# Mutations in a minibinder against an acyl dehydratase

The target is an acyl dehydratase from Tepidamorphaceae.

Target sequence: MREAVEYRGPRLAVGEFEALVGCRIGASRWITVDQATIDTFADLTGDHQFIHVDPDRARATPFGTTIAHGFLTLSLMGGLATEIMPQLAGAKLSINYGFDRLRFVAPVRSGARVRSVLGLKALDTGRPDFIECLFDASLEIEDEAKPAIVADWRTRAYL

Starting minibinder: MNDDDDENDDTKKIIKRLFKKLAKKAAKASNLSDKEKEKIIKKAKRFIRVLKKLGKNIPPEDLAENAKKFEKRVLKYLKKKK

Predicted complex (target, then binder):
């Protein structure tokens, strides 16, 4: 039985969150996106396009190998971010509220390593029932200048 | 010293550099009262605590960038007080 865990980033008071606006928060560990992971996501979602699941055919594409689904990379960015996501002290729960901007900038080839990187772009404390964070988020690819994802990511922490 | 102290060496260097820069700029702002200087020091200490809480998961270059941004905020505040 899996035990539920909260985000593992630092617990911050509202004033400490406010001090972070415009600042970088951190980076997650690197993980390898291997073919087994891509195949599992293909099975889960039903997206078996050859560029994801057929190494022989993918070799003939400009990518030269299979690539991760964009939505797999987005899901991994979210999961990795739990290592560094700051938590509002006193909040009962936090939710993923959406994105103001999301771009899939570069492909993640099978076997590449990725990590999530966060900064805090804005904070809205104008509501009594929740605080809304806008994160500057990216999924970096090891040894590549372009990230896999850039995003403006909204979350809400309910008091 | 332990392994945590080794990781904190980059953090300590960045924090020392930030504090040194802020002290020099506050000294050059000859019109600041002792209370105004104390307020700047308190804000810097609070920001340093936040940076330390980010800790192990922030790369040194990002930590240095955060220090630069805070320094700019302080300089902007000092110019408004003139």
């Amino acid at each position: 039985m899996r035990e539920a865990v909260e985000y593992r980033g630092p617990r911050l008071a509202v004033g400490e969150f406010e001090a972070l606006v415009g600042c970088r928060i951190g980076a997650s560990r690197w993980i390898t996106v291997d073919q087994a992971t891509i195949d599992t996501f293909a099975d889960l979602t039903g997206d078996h396009q050859f560029i994801h699941v057929d190494p022989d055919r993918a070799r003939a594409t400009p990518f030269g190998t299979t690539i991760a689904h964009g939505f797999l990379t987005l899901s991994l960015m979210g999961g990795l971010a739990t290592e560094i996501m700051p938590q509002l002290a006193g909040a009962k729960l936090s939710i993923n509220y959406g994105f103001d901007r999301l771009r899939f900038v570069a492909p993640v080839r099978s076997g590449a390593r990725v990590r999530s990187v966060l900064g805090l772009k804005a904070l809205d404390t104008g509501r009594p029932d929740f605080i809304e964070c806008l994160f500057d988020a990216s999924l970096e690819i090891e040894d590549e200048a372009k990230p896999a994802i850039v995003a403006d990511w909204r979350t809400r922490a309910y008091l | 010293m332990n392994d945590d102290d080794d990781e904190n060496d980059d953090t300590k260097k960045i924090i020392k550099r930030l504090f040194k820069k802020l002290a020099k700029k506050a000294a050059k702002a000859s019109n600041l009262s002792d209370k105004e200087k104390e307020k700047i020091i308190k804000k810097a200490k609070r920001f340093i605590r936040v940076l330390k809480k980010l800790g192990k998961n922030i790369p040194p270059e990002d930590l240095a960038e955060n220090a630069k941004k805070f320094e700019k905020r302080v300089l902007k505040y000092l110019k408004k007080k003139k």

Every structure and every effect on binding described here is a computed prediction, presumably a reasonable guess but never a measurement.

## R73T

The mutation R73T, in the binder's third helix, is predicted to be harmless. The arginine forms a hydrogen bond to the backbone of target A19, while the shorter threonine has no lasting contact. Elsewhere, binder K53 settles against target E16. The lost bond appears dispensable, and the starting sequence remains the best design so far.

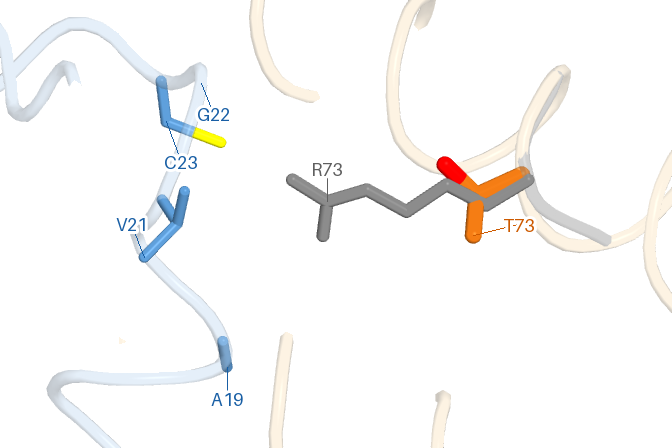
R73T near target A19, V21, G22 and C23, with the old side chain in gray, the new one in orange and target residues in blue. These views use one predicted model apiece and draw its polar contacts as dashes; a bond that most other predictions lack is treated as absent in the text.

## V50N

V50N, in the second helix, is predicted to weaken binding severely. The valine rests against target E16 and L20, but with asparagine the binder cannot be placed reliably. A polar amide probably suits this spot poorly, since it would give up water with no hydrogen-bond partner to be found in the leucine side chain. V50 stays.

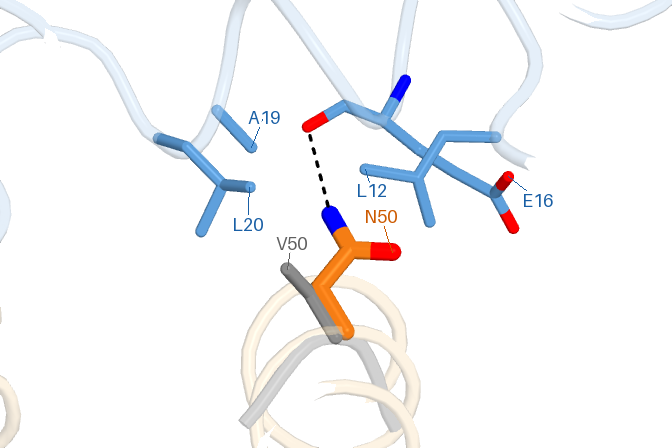
V50N with target L12, E16, A19 and L20.

## N57F

At the end of the second helix, N57F is predicted to be helpful. The asparagine touches target I84 and makes a backbone-to-backbone hydrogen bond with target A27. Phenylalanine preserves both and also lies against the target loop R8, G9 and P10. Proline and glycine offer good surfaces for an aromatic ring, which likely explains the gain.

Binder R46 also meets target G15 and A19, and binder K53 leans on target E16, while binder R73 loses its bond to A19. This variant becomes the best design so far.

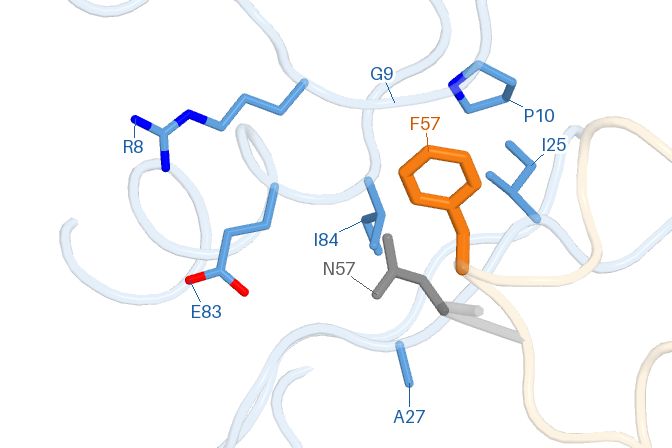
N57F among target R8, G9, P10, I25, A27, E83 and I84.

## R73K

The predicted effect of R73K is neutral. In the N57F design, the arginine hydrogen-bonds to the backbone of target V21. Lysine retains the positive charge but finds no regular partner. As with threonine, losing the backbone bond seems to cost little. The mutation is not carried forward.

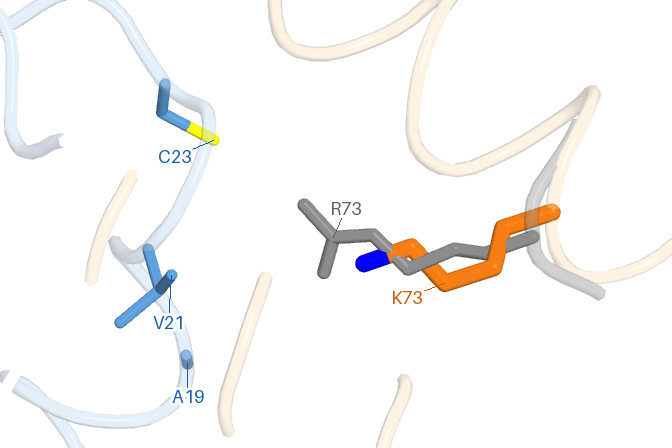
R73K beside target A19, V21 and C23.

## V50E

V50E ranks far lower than the best design so far. The valine lies against target E16, and glutamate in its place leaves the binding mode uncertain. The likely cause is a negative charge forced next to another glutamate and close to the hydrophobic target L20. Valine is retained.

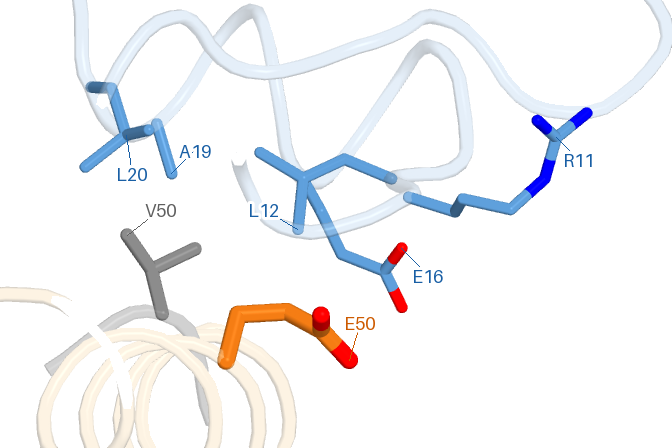
V50E with target R11, L12, E16, A19 and L20.

## L54D

For L54D, one helical turn beyond position 50, the predicted effect is strongly negative. The leucine nestles against target L20 and I25, whereas aspartate yields no dependable model of the complex. Burying a carboxylate among aliphatic side chains is costly, and it probably disrupts a central hydrophobic contact. The variant is dropped.

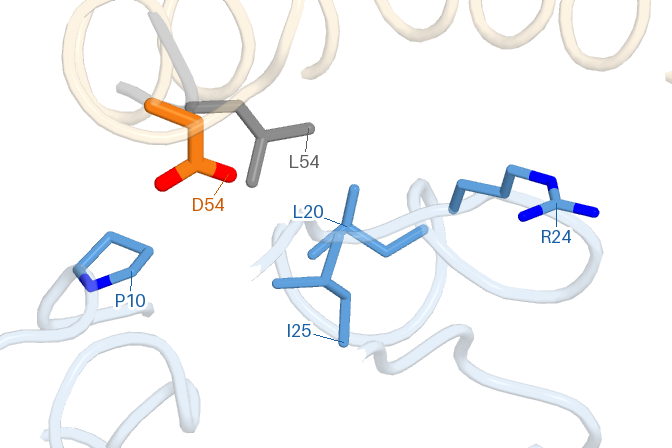
L54D facing target P10, L20, R24 and I25.

## R49K

R49K, in the second helix, is predicted to weaken binding. The arginine forms a salt bridge with target E16, which lysine only grazes. Charge alone is evidently not enough here, and the longer reach and broad guanidinium group of arginine may be what secures the pairing. The binder keeps R49.

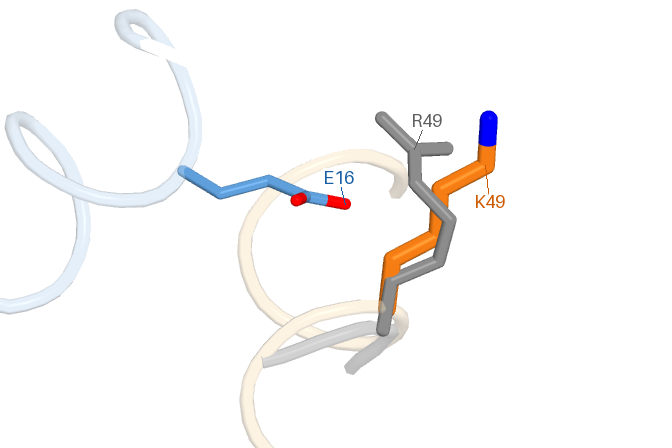
R49K and target E16.

## R49E

Reversing the charge with R49E is predicted to be harmful. The salt bridge to target E16 disappears, and the new glutamate hardly meets that residue, as expected of like charges. Farther along the helix, binder L54 loses target I25, and binder F57 loses both target I84 and its backbone bond to target A27. Binder R73 regains its bond to target A19. The missing salt bridge is the loss shared with R49K, which suggests that it matters. Arginine again stays.

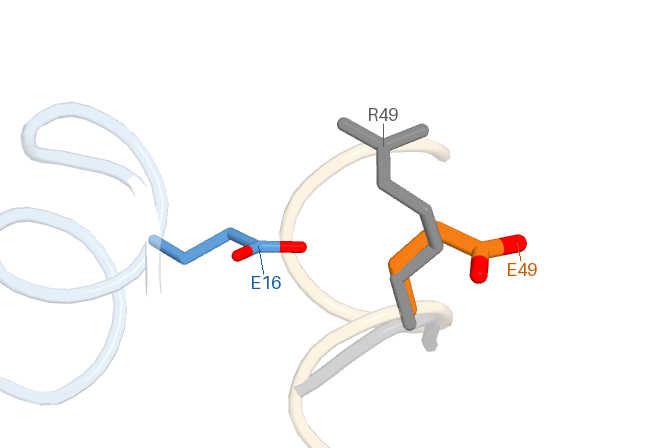
R49E and target E16.

## L54I

L54I is predicted to strengthen binding. Leucine touches target L20 and I25, and isoleucine holds on to L20 while exchanging I25 for P10. The two side chains have the same size and similar hydrophobicity, so the benefit probably comes from shape. Branching closer to the backbone may fit better beside P10, which binder F57 also touches. The best design so far is now N57F/L54I.

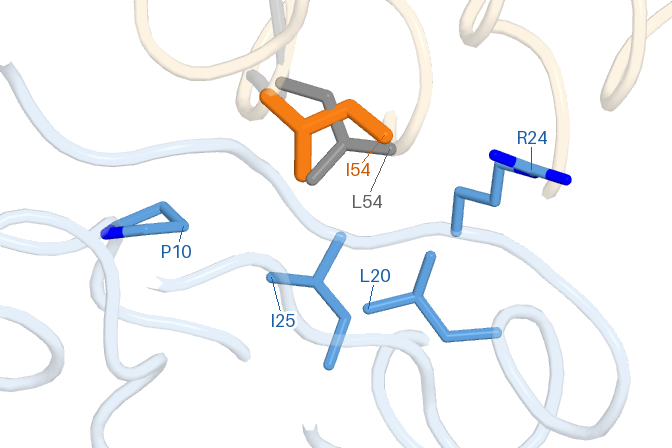
L54I facing target P10, L20, R24 and I25.

## D62E

In the third helix, D62E ranks lower. Aspartate and glutamate both lie against target R24 and form a salt bridge with it, so the contacts do not explain the decline. The longer side chain may simply be harder to accommodate. D62 is kept.

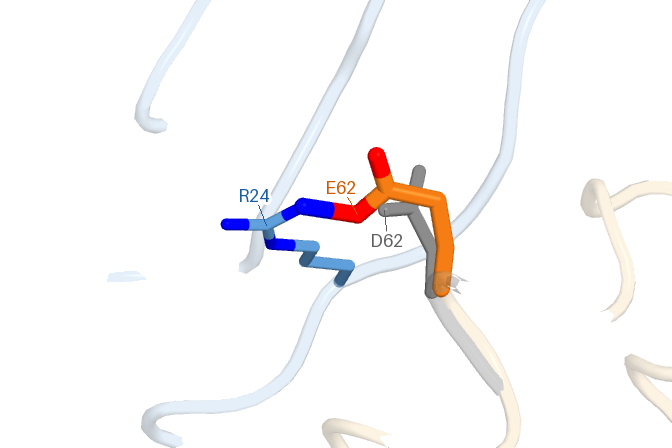
D62E next to target R24.

## D62S

D62S is predicted to leave binding essentially unchanged. Serine still touches target R24 but cannot form the aspartate's salt bridge, and binder R73 picks up a hydrogen bond to the backbone of target V21. Taken with D62E, this suggests that a short side chain matters more here than a negative charge. With no clear gain, the variant is set aside.

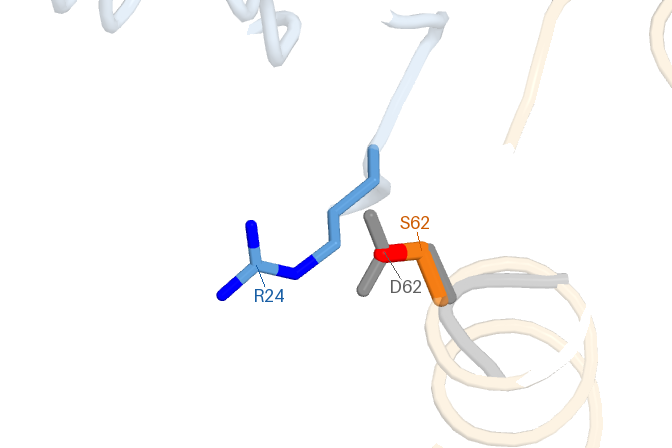
D62S next to target R24.

## A26I

A26I, in the binder's first helix, ranks about level with the best design so far. Neither alanine nor isoleucine makes sustained contact with the target, so the added hydrophobic bulk has nothing there to cover. The mutation is not adopted.

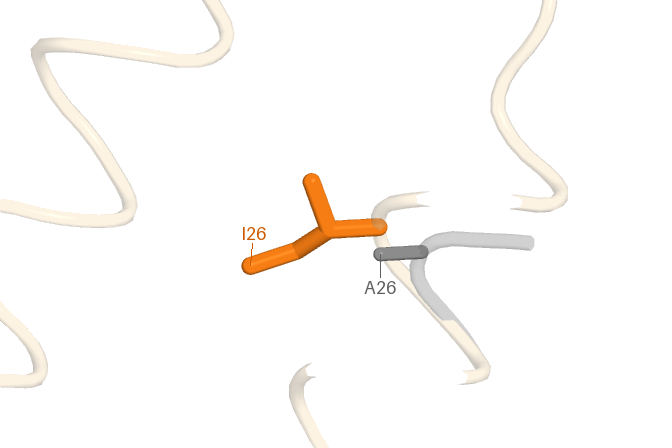
A26I, with no target residue close enough to be drawn.

## R46H

In the second helix, R46H is predicted to be harmless. The arginine lies along target G15 and A19. Histidine instead hydrogen-bonds to the backbone of G15 and touches target E16, while binder R49 loses its salt bridge to E16. The new contacts may offset that loss, which would explain why it is tolerated here but not when R49 itself is replaced. R46 remains.

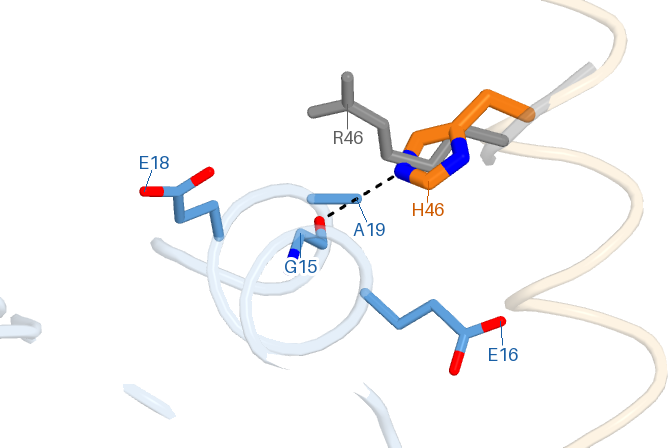
R46H near target G15, E16, E18 and A19.

## F47Y

The predicted effect of F47Y, also in the second helix, is positive. Phenylalanine touches target C23, whereas tyrosine rests against target A19. Binder R73 also gains hydrogen bonds to the backbones of target A19 and V21.

The added hydroxyl has no evident hydrogen bond to the target, so it may act by shifting the ring and its neighbors. Since R73 could be replaced in earlier designs, its bonds may not be the whole explanation. N57F/L54I/F47Y becomes the best design so far.

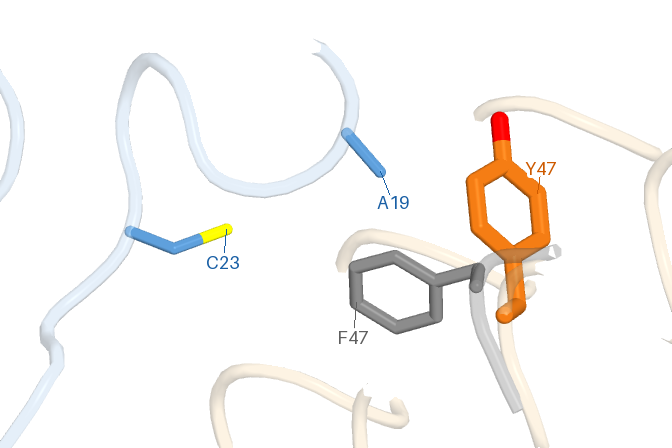
F47Y beside target A19 and C23.

## V50A

V50A is predicted to be harmful. Alanine touches target E16 and L20 just as valine does, but with less surface. Binder Y47 picks up target C23, while binder K69 loses its hydrogen bond to the backbone of target G22, and binder R73 loses those to target A19 and V21.

The penalty is milder than those seen earlier with asparagine and glutamate. This position therefore seems to need nonpolar character first, and then enough volume to fill the space. Valine stays.

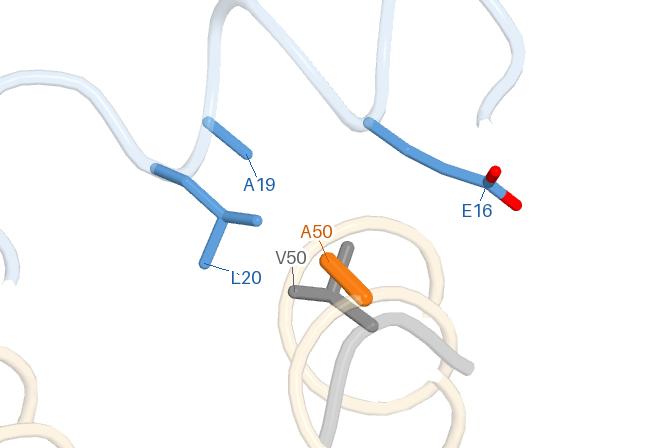
V50A with target E16, A19 and L20.

## D62L

With D62L, the design ranks lower. Leucine maintains contact with target R24 but gives up the salt bridge. Binder N66 gains a contact with R24, while binder R46 leaves target G15 and binder K53 loses a hydrogen bond to the backbone of target R11. Serine does without the salt bridge at no apparent cost, so size is the likelier problem, as it may be for glutamate. Aspartate is retained.

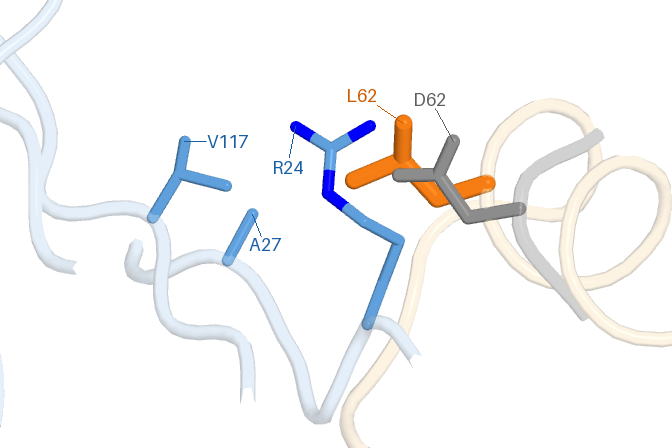
D62L near target R24, A27 and V117.

## K45E

K45E, in the second helix, is predicted to make little difference. Neither the lysine nor the glutamate engages the target consistently. The same reversal of charge is unfavorable at position 49, so charge on this helix seems to count where it meets a partner. The variant is not carried forward.

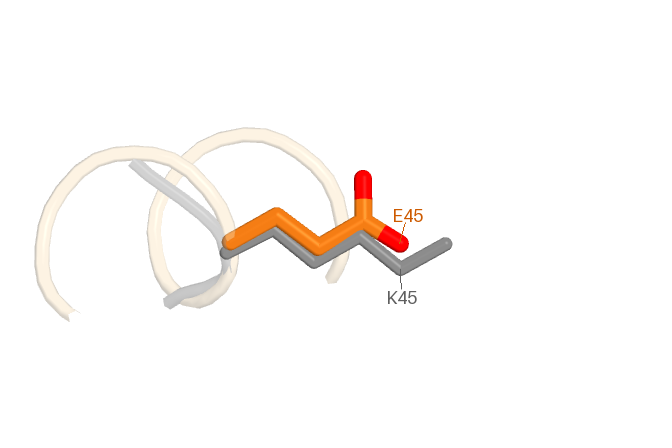
K45E, with no target residue near enough to be shown.

## K69I

In the third helix, K69I has a neutral predicted effect. Lysine donates a hydrogen bond to the backbone of target G22, whereas isoleucine sits against target C23. A polar contact appears to be traded for a nonpolar one of similar worth, and K69 is kept.

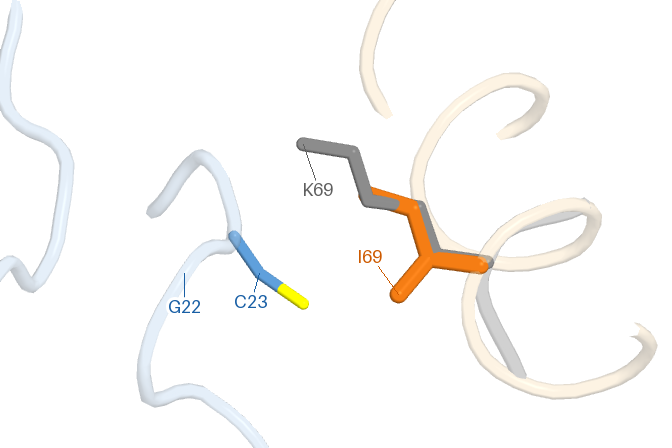
K69I beside target G22 and C23.

## What this target favors

The best design overall is F47Y/L54I/N57F, and it ranks far higher than the starting minibinder, with a confidently modelled interface.

Final sequence: MNDDDDENDDTKKIIKRLFKKLAKKAAKASNLSDKEKEKIIKKAKRYIRVLKKIGKFIPPEDLAENAKKFEKRVLKYLKKKK

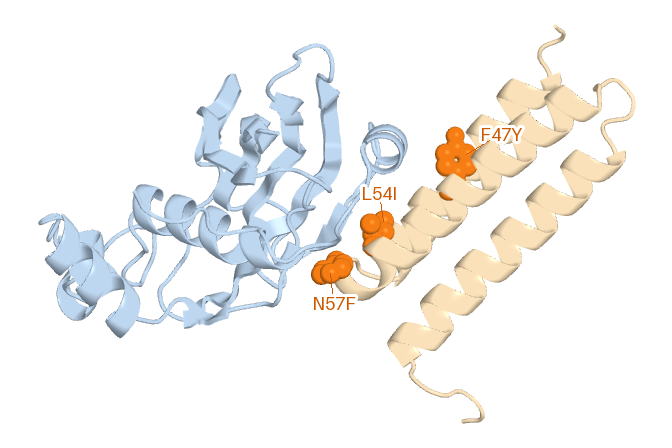
The final complex, with the target in pale blue, the binder in pale orange and the side chains that differ from the start as orange spheres.

The predictions favor a hydrophobic stripe along the binder's second helix, centered on target L20 and P10. Binder position 50 does best with valine, and position 54 with isoleucine rather than leucine. At position 57, phenylalanine covers the target loop from R8 to P10 and touches I84, while its backbone bonds to target A27. At position 47, tyrosine next to target A19 is preferred to phenylalanine.

Beside this stripe, target E16 pairs with binder R49 and K53, and position 49 favors arginine over lysine. Opposite target R24, binder position 62 favors a short side chain, either aspartate or serine. Binder positions 46, 69 and 73 touch the target but tolerate the replacements tried, as do positions 26 and 45, which lie off the interface.

The predictions weigh most heavily against asparagine or glutamate at binder position 50 and aspartate at 54, all of which put polar groups into the hydrophobic stripe. They also disfavor shrinking V50, replacing R49 with lysine or glutamate, and placing a larger side chain at position 62.